# Reading an antibody interface with aminoacyl-tRNA hydrolase

Our target is aminoacyl-tRNA hydrolase: MEMKLYCLTNMYCQGVQAGIQAFHAGVKLIKEYEGTAFSTIIDEWYYEHETIVVLNAGGHDKLNSYYNNLSKQGKVPFAKFNEAGLNDAITCVAVLCTSEMIEDMAVMRMNLPAGDQLMQVKYGALFDTLKAISTMRTI

Our starting binder is an antibody Fv: VH: EVQLVESGAEVKKPGSSVKVSCKASGYTFRSYSMHWVRQAPGQGLEWMGGILLKYGRLYYAQKFQGRVTITADESTSTAYMELSSLRSEDTAVYYCARMGFSPFFFLEVWGQGTTVTVSS VL: QSALTQPASVSGSLGQSVTISCTGTSSDVGRLGYVSWYQQHPGKAPNLMIYETTRQSGVSNRFSGSKSGNTASLTISGLQAEDEADYYCSSAAGKEFTVFGGGTKLTVL

Predicted starting complex, target first:
């Protein structure tokens, strides 16, 4: 059972730059949650799983929408990075997903109305972001 | 059988420190985080912080940052919480509690509580 | 102030059902994470009853937990005298490790 850190990168950050932005967002996540309730989950990922998935998440408007939706949930840690050299544009949103969420994202990818309704109830504000992640392409 | 046994009641003066112990048995001590929760008379529960030896991690509630020190001794399976610069409002029962297995945040096993009274 | 709001007290008669709510209260603190429920009788340590919707081993099926939006609920059906106690919800909220609600005193009439 494997947890994954999903790094939702801005489509204008490609190749090495996407990796750099993902690294920044991952570091923000670790630092912002240090000594909090989520440190134990982050520690489990860090010591036992270590998987990072870097995705093309579209433009800054989409990234801001994902971050805003994540700010309305309390189940998983998340963070963003804004690049000063790009006029503080949001370049990456990082979210740590549990194995259960990853299994459920496979169900969400099927696009079945009854399954989506169940997942909307289960995940609330987090549903739209998980559904989007389930269809994003890796870089 | 998982058990948490805390040290005895304490009476302290304002400005001093108290160190409460919690001896654990019945499980692999280093593999589960141990947490401290206090309860003032007639009041609710308040999380203070915790320790997880497996990863060498400490967790402190913001309210207690700088006044609480949490440690553990793996060889004796004992966790400790030290609260410094005591005030009368620190009068409370102090519980140790072991967190259950992830991903859920829940305090599965509790000690019996240690009464700390701070008075002049 | 608690980031999780519970009613100060609830009451019910023997055999009835009662529901205790737990609501996240502000954007600064109040988003529910994983929710757990604790029962505490006078002079005793809290006892874990439910985490999310899963009952702890040995907990009667009269106790059930649910969550909708930013509110979690503990429902106790078939109310019995020994259910008279204080009940606390707990959740990670915002970036705090564990936040407790203020507690609800259940009185059985």
């Amino acid at each position: 059972m494997e947890m994954k850190l999903y790094c939702l990168t801005n489509m204008y950050c490609q190749g090495v730059q996407a990796g750099i932005q993902a690294f920044h967002a991952g570091v923000k996540l670790i630092k912002e949650y240090e000594g909090t309730a989520f440190s134990t989950i982050i520690d489990e990922w860090y010591y036992e799983h270590e998987t990072i998935v870097v995705l093309n998440a579209g433009g800054h408007d989409k990234l801001n929408s994902y971050y805003n939706n994540l700010s309305k949930q309390g189940k998983v840690p998340f963070a963003k990075f804004n690049e000063a050299g790009l006029n503080d544009a949001i370049t990456c949103v990082a979210v740590l997903c549990t194995s259960e969420m990853i299994e459920d994202m496979a169900v969400m990818r099927m696009n079945l109305p009854a399954g989506d309704q169940l997942m909307q109830v289960k995940y609330g504000a987090l549903f739209d972001t998980l559904k989007a992640i389930s269809t994003m392409r890796t870089i | 059988e998982v058990q948490l046994v805390e040290s005895g009641a304490e009476v302290k003066k304002p400005g001093s420190s108290v160190k409460v112990s919690c001896k654990a048995s019945g499980y692999t001590f280093r593999s589960y985080s141990m947490h401290w929760v206090r309860q003032a008379p007639g009041q609710g529960l308040e999380w203070m912080g915790g320790i997880l030896l497996k990863y060498g991690r400490l967790y402190y509630a913001q309210k207690f940052q700088g006044r609480v020190t949490i440690t553990a001794d793996e060889s004796t399976s004992t966790a400790y919480m030290e609260l410094s610069s005591l005030r009368s409002e620190d009068t409370a029962v102090y519980y140790c509690a072991r967190m259950g297995f992830s991903p859920f945040f829940f305090l599965e096993v509790w000690g019996q509580g240690t009464t700390v009274t701070v008075s002049s | 102030q608690s980031a999780l709001t519970q009613p100060a007290s609830v009451s019910g008669s023997l055999g009835q059902s009662v529901t205790i709510s737990c609501t996240g209260t502000s954007s600064d603190v109040g988003r529910l994470g994983y929710v757990s429920w604790y029962q505490q009788h006078p002079g005793k340590a809290p006892n874990l009853m439910i985490y999310e919707t899963t009952r702890q081993s040995g907990v009667s099926n009269r106790f059930s937990g649910s969550k909708s939006g930013n509110t979690a609920s503990l429902t106790i059906s078939g109310l019995q005298a020994e259910d008279e106690a204080d009940y606390y919800c707990s959740s990670a909220a915002g970036k705090e490790f564990t936040v407790f609600g203020g507690g609800t005193k259940l009185t059985v009439l």

The site is largely helical. One stretch offers nonpolar Ala37, Phe38 and Ile41, followed by acidic Asp43, Glu44 and Glu48, while a separate loop presents Lys75. Binder residues carry HC or LC, for heavy or light chain, and are numbered sequentially along each chain. Unlabelled residues are the target's.

Bear in mind that every structure and outcome here is computed, not measured.

## Round 1: HC R57Y

If we make HC R57Y, the binder is predicted to bind worse. In CDR-H2, HC Arg57 forms salt bridges with Glu34 and Asp43. Tyrosine cannot be placed reliably, but losing a positive charge beside two acids is a plausible cost. We keep the start.

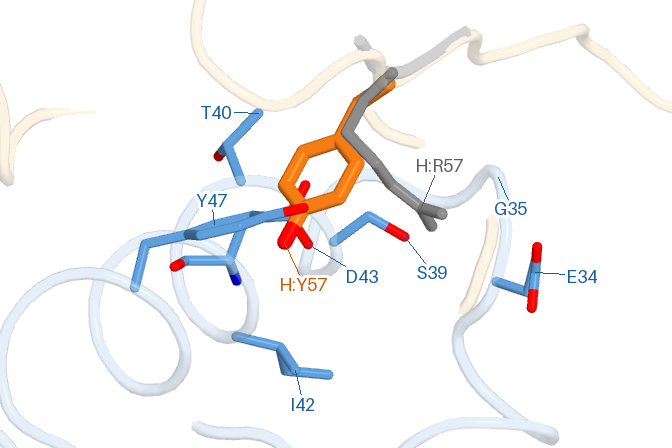
HC R57Y laid onto the earlier pose, with the old side chain gray, the new one orange and target residues, including Glu34 and Asp43, blue. Dashes in these pictures mark polar contacts in a single prediction; the text goes by what most predictions agree on, which may be fewer bonds.

## Round 2: LC K95N

For LC K95N, predicted binding heads sharply downward. LC Lys95, in CDR-L3, only grazes Glu32 and Thr36, and the variant's pose is uncertain. Charge attraction may contribute, but such light contacts don't explain so large a drop.

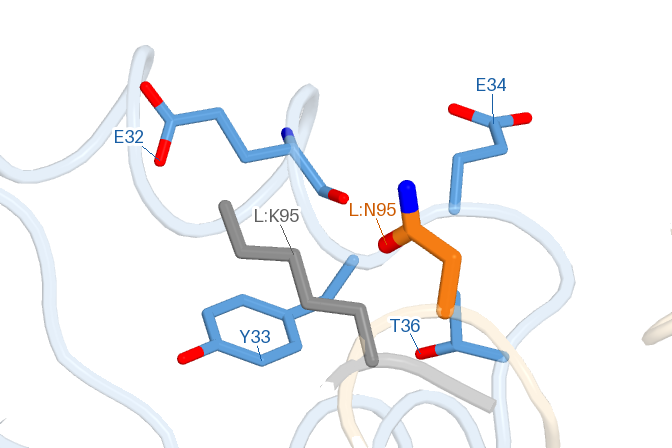
LC K95N laid onto the earlier pose, near Glu32 and Thr36.

## Round 3: HC Y55A

What HC Y55A does to predicted binding is greatly reduce it. HC Tyr55, in CDR-H2, lies against Asp43, Glu44 and Tyr47 and hydrogen-bonds to Glu48. We have no dependable pose for alanine, but a methyl presumably replaces neither ring nor hydroxyl.

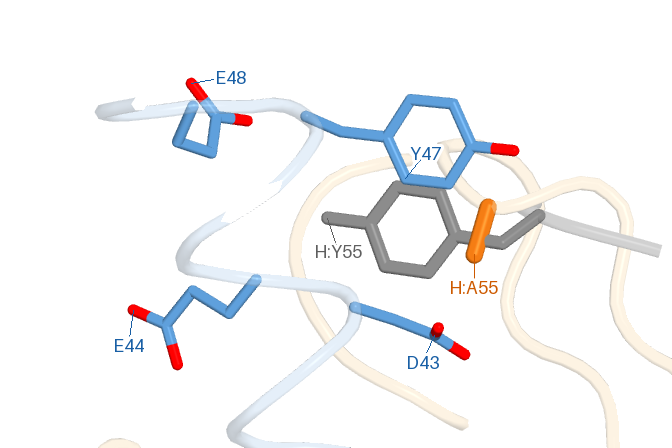
HC Y55A with Asp43, Glu44, Tyr47 and Glu48.

## Round 4: HC L58T

Make HC L58T, and the binder is expected to bind about equally well. Neither side chain holds a lasting target contact from this CDR-H2 position, which probably explains the indifference. The start remains the best design so far.

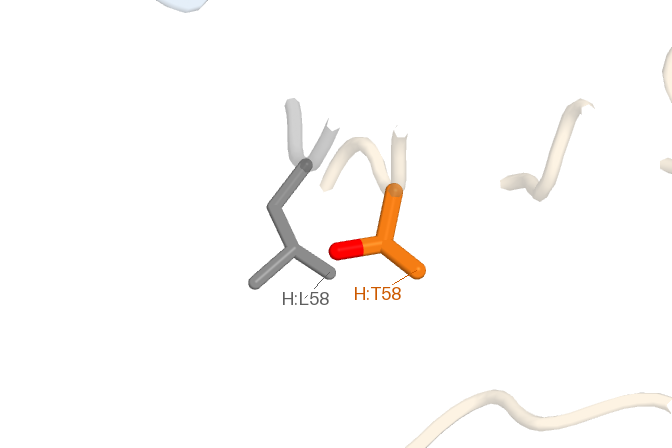
HC L58T, with no target residue close enough to draw.

## Round 5: HC Y55L, LC L32Q and LC F97I

Together, HC Y55L, LC L32Q and LC F97I send predicted binding steeply down. Two aromatic rings disappear: HC Tyr55, and LC Phe97, which rests on Ala37 and Thr40 from CDR-L3. LC Leu32, in CDR-L1, merely brushes Gly74. The new arrangement is uncertain, and we cannot apportion the loss.

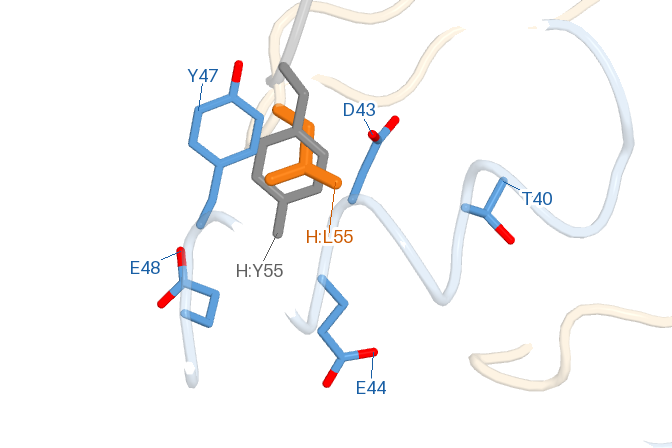
HC Y55L with Asp43, Glu44, Tyr47 and Glu48.

## Round 6: HC Y55M

What HC Y55M does is weaken modelled binding severely. No trustworthy pose emerges. Methionine is sizeable but flexible and has no hydroxyl to offer Glu48, so hydrophobic bulk alone seems insufficient.

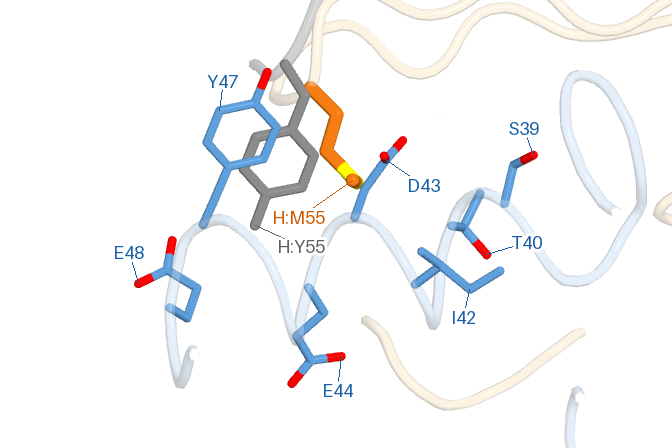
HC Y55M laid onto the earlier pose, beside Asp43, Glu44, Tyr47 and Glu48.

## Round 7: LC G30Y

If we introduce LC G30Y, the binder is predicted to bind better, and we carry it forward. Neither residue at this CDR-L1 position steadily touches the target. Elsewhere, HC Tyr59 gains a hydrogen bond to Ser39, and HC Pro103 settles against Thr98. The benefit may be indirect, perhaps because replacing glycine restricts the loop.

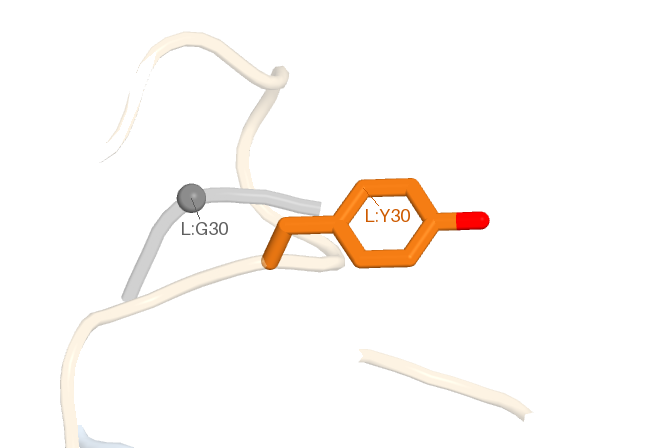
LC G30Y, with no target residue near enough to show.

## Round 8: HC Y55E, HC Y59F and LC R31K

With HC Y55E, HC Y59F and LC R31K, predicted binding falls below the best design so far. HC Glu55 loses tyrosine's contacts, possibly repelled by the acidic helix. In CDR-H2, HC Phe59 keeps Thr40 but loses Gly35 and the Ser39 hydrogen bond. LC Lys31, in CDR-L1, leans on Lys72 as arginine does. New hydrogen bonds, from HC Arg57 to Ser39 and between the LC Gly94 and Ala37 backbones, apparently don't compensate.

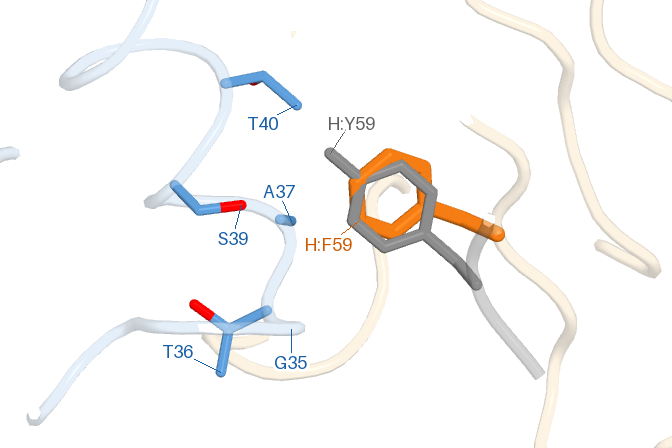
HC Y59F with Gly35, Ser39 and Thr40.

## Round 9: LC A92V

What LC A92V does to predicted binding is improve it. In CDR-L3, alanine hardly reaches Ala37, whereas valine nestles against Phe38, plausibly burying more nonpolar surface. HC Tyr59 also gains contact with Thr36, and LC Arg31 hydrogen-bonds to the Ser71 backbone. We keep this alongside LC G30Y.

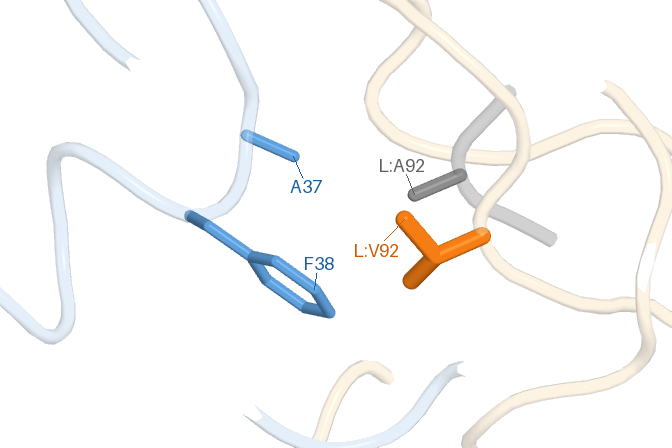
LC A92V beside Ala37 and Phe38.

## Round 10: HC R57K

Make HC R57K, and binding is expected to weaken. Arginine bridges Glu34 and Asp43, but lysine reaches only Asp43, and HC Tyr59 loses its Thr36 and Ser39 contacts. Since the charge is unchanged, arginine's reach and broad hydrogen-bonding head probably matter too.

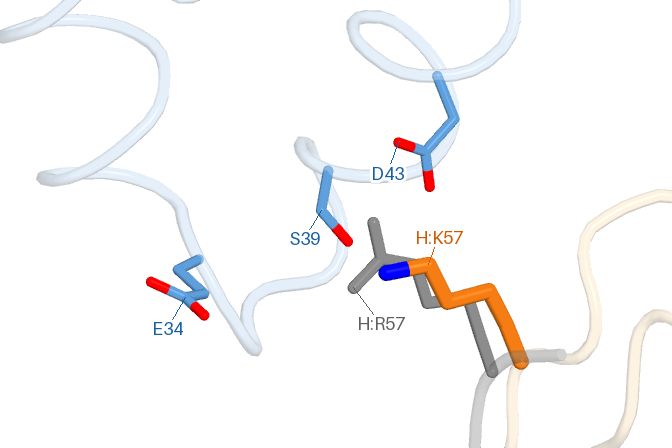
HC R57K with Glu34, Ser39 and Asp43.

## Round 11: HC Y59S

For HC Y59S, the predicted direction is downward. HC Tyr59 covers Gly35, Thr36 and Thr40 and hydrogen-bonds to Ser39. Serine keeps none of this, probably because its hydroxyl sits on too short a stalk. LC Tyr34 also loses a hydrogen bond to the Lys75 backbone.

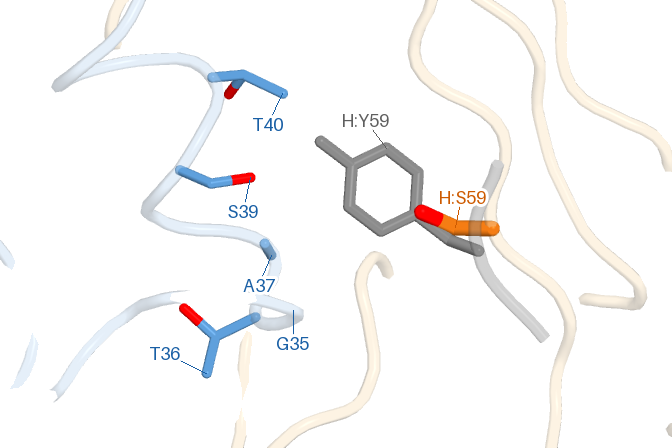
HC Y59S with Gly35, Thr36, Ser39 and Thr40.

## Round 12: HC Y55H

What HC Y55H does to computed binding is cut it drastically. Histidine still lies against Asp43, Glu44 and Tyr47, but misses the Glu48 hydrogen bond. The bonds from HC Ser102 to Glu44 and LC Arg31 to Ser71 also go, although HC Lys54 and HC Arg57 add packing. A ring alone seems inadequate without tyrosine's well-placed hydroxyl.

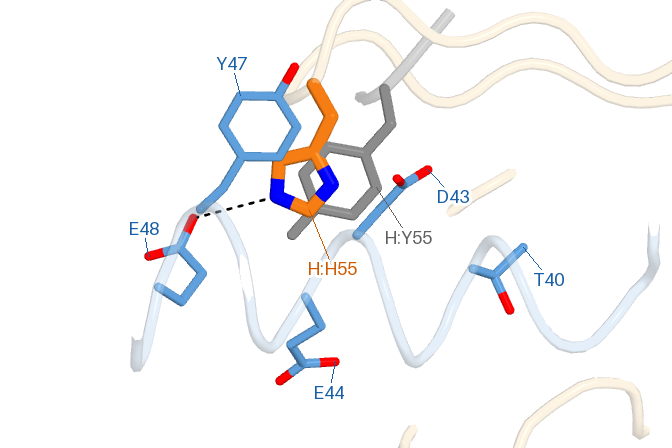
HC Y55H against Asp43, Glu44, Tyr47 and Glu48.

## Round 13: HC L52F, HC S102A and LC L32G

If we combine HC L52F, HC S102A and LC L32G, the binder is predicted to bind worse. In CDR-H2, HC Phe52 presses on Thr40, which leucine only skims. In CDR-H3, HC Ala102 trades the Glu44 hydrogen bond for contact with Thr40 and Ile41. LC Gly32 grazes Lys75 instead of Gly74. HC Tyr55 and LC Arg31 lose their bonds to Glu48 and Ser71, respectively. Lost hydrogen bonds may outweigh added packing, though no mutation is isolated.

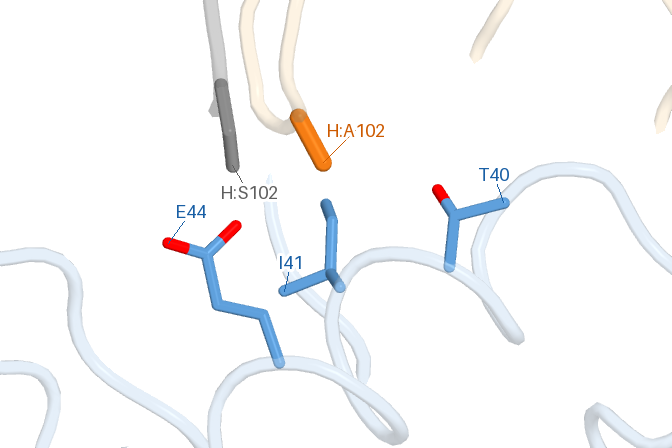
HC S102A with Thr40, Ile41 and Glu44.

## Round 14: HC L52Q

With HC L52Q, modelled binding moves down. Glutamine gives up leucine's faint touch on Thr40, and LC Tyr34 loses its bond to the Lys75 backbone. This position may prefer a less polar surface, though the contact evidence is thin.

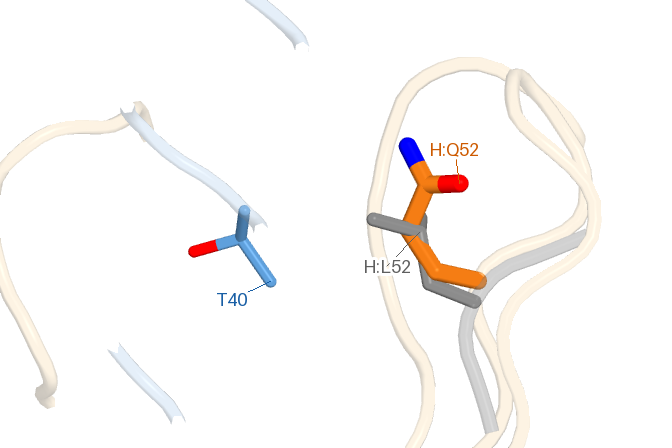
HC L52Q beside Thr40.

## Round 15: LC L32D

What LC L32D does to predicted binding is reduce it. Leucine just brushes Gly74, while aspartate skims Lys72 through Lys75 and Tyr123 through Ala125 without forming a salt bridge. Partly burying an unpaired charge could be the cost.

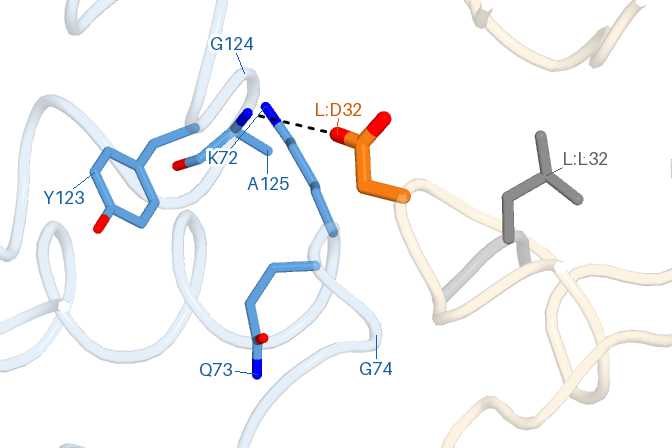
LC L32D near Lys72, Gly74 and Tyr123.

## Round 16: HC L52Y, LC E52D and LC V92H

Make HC L52Y, LC E52D and LC V92H together, and binding is predicted to improve, so all three stay. HC Tyr52 sits against Thr40 more fully than leucine. LC Asp52, in CDR-L2, preserves the Lys75 salt bridge. LC His92 exchanges valine's packing for glancing contact with Ala37 and Phe38.

Meanwhile, HC Tyr59 leaves Thr36, and LC Arg31 and LC Tyr34 lose their hydrogen bonds to the target backbone. These contacts don't clearly explain the gain, and no single mutation can claim it.

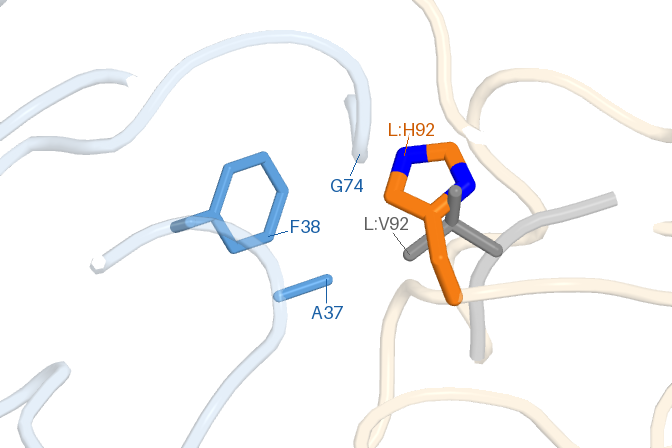
LC V92H with Ala37, Phe38 and Gly74.

## Round 17: HC Y55V, HC Y59N and HC S102N

For HC Y55V, HC Y59N and HC S102N, predicted binding drops far below the best design so far. HC Val55 retains the helix packing but not the Glu48 hydrogen bond. HC Asn59 leaves Gly35 and Ser39, scarcely reaching Thr40, and HC Asn102 lets go of Glu44. HC Lys54 shifts its salt bridge from Glu48 to Glu44. Losing three hydrogen bonds together is a likely cause.

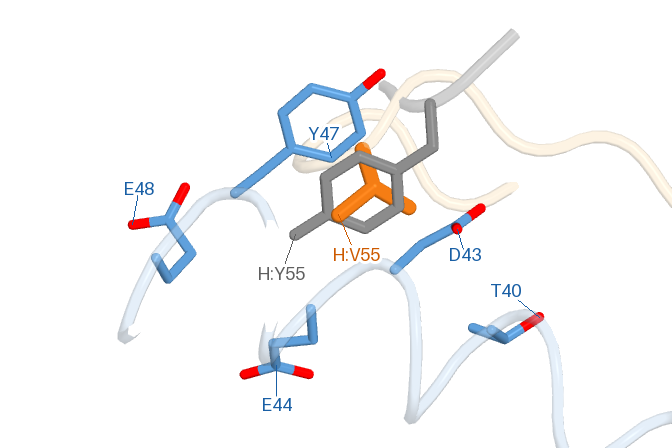
HC Y55V with Asp43, Glu44, Tyr47 and Glu48.

## What this target wants

The overall best comes from round 16 and is predicted to bind far better than the start. It carries HC L52Y with LC G30Y, LC E52D and LC A92H.

Here is its sequence: VH: EVQLVESGAEVKKPGSSVKVSCKASGYTFRSYSMHWVRQAPGQGLEWMGGIYLKYGRLYYAQKFQGRVTITADESTSTAYMELSSLRSEDTAVYYCARMGFSPFFFLEVWGQGTTVTVSS VL: QSALTQPASVSGSLGQSVTISCTGTSSDVYRLGYVSWYQQHPGKAPNLMIYDTTRQSGVSNRFSGSKSGNTASLTISGLQAEDEADYYCSSHAGKEFTVFGGGTKLTVL

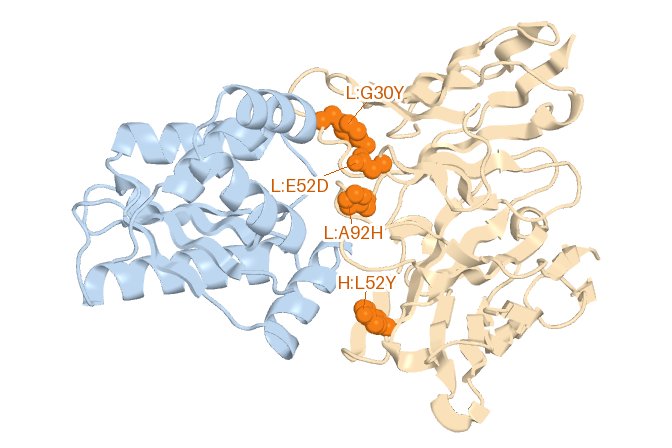
The whole final complex, target pale blue and binder pale orange, with side chains that differ from the start as orange spheres.

Along the acidic helix, the predictions favor hydrogen-bond donors and positive charge. The clearest case is HC Tyr55, with its ring on the helix and its hydroxyl at Glu48. HC Arg57 pairs with Asp43, and HC Tyr59 reaches Ser39. HC Lys54 and HC Ser102 engage Glu48 and Glu44, though neither is tested alone.

The favored design also sets aromatic rings, HC Tyr52, HC Phe105 and LC Phe97, over Ala37, Phe38, Thr40 and Ile41. LC Arg31 lies along Ser71 through Gly74, while LC Tyr34 and an acid at LC position 52 meet Lys75. Tyrosine beats glycine at LC position 30 without steady contact. Valine beats alanine at LC position 92, where histidine is supported only in combination.

Finally, the predictions argue against replacing HC Tyr55, HC Arg57 or HC Tyr59, putting asparagine in place of LC Lys95, or introducing glutamine at HC position 52 or aspartate at LC position 32. Keeping only the ring, the charge or the hydroxyl appears insufficient when the side chain no longer reaches its partners.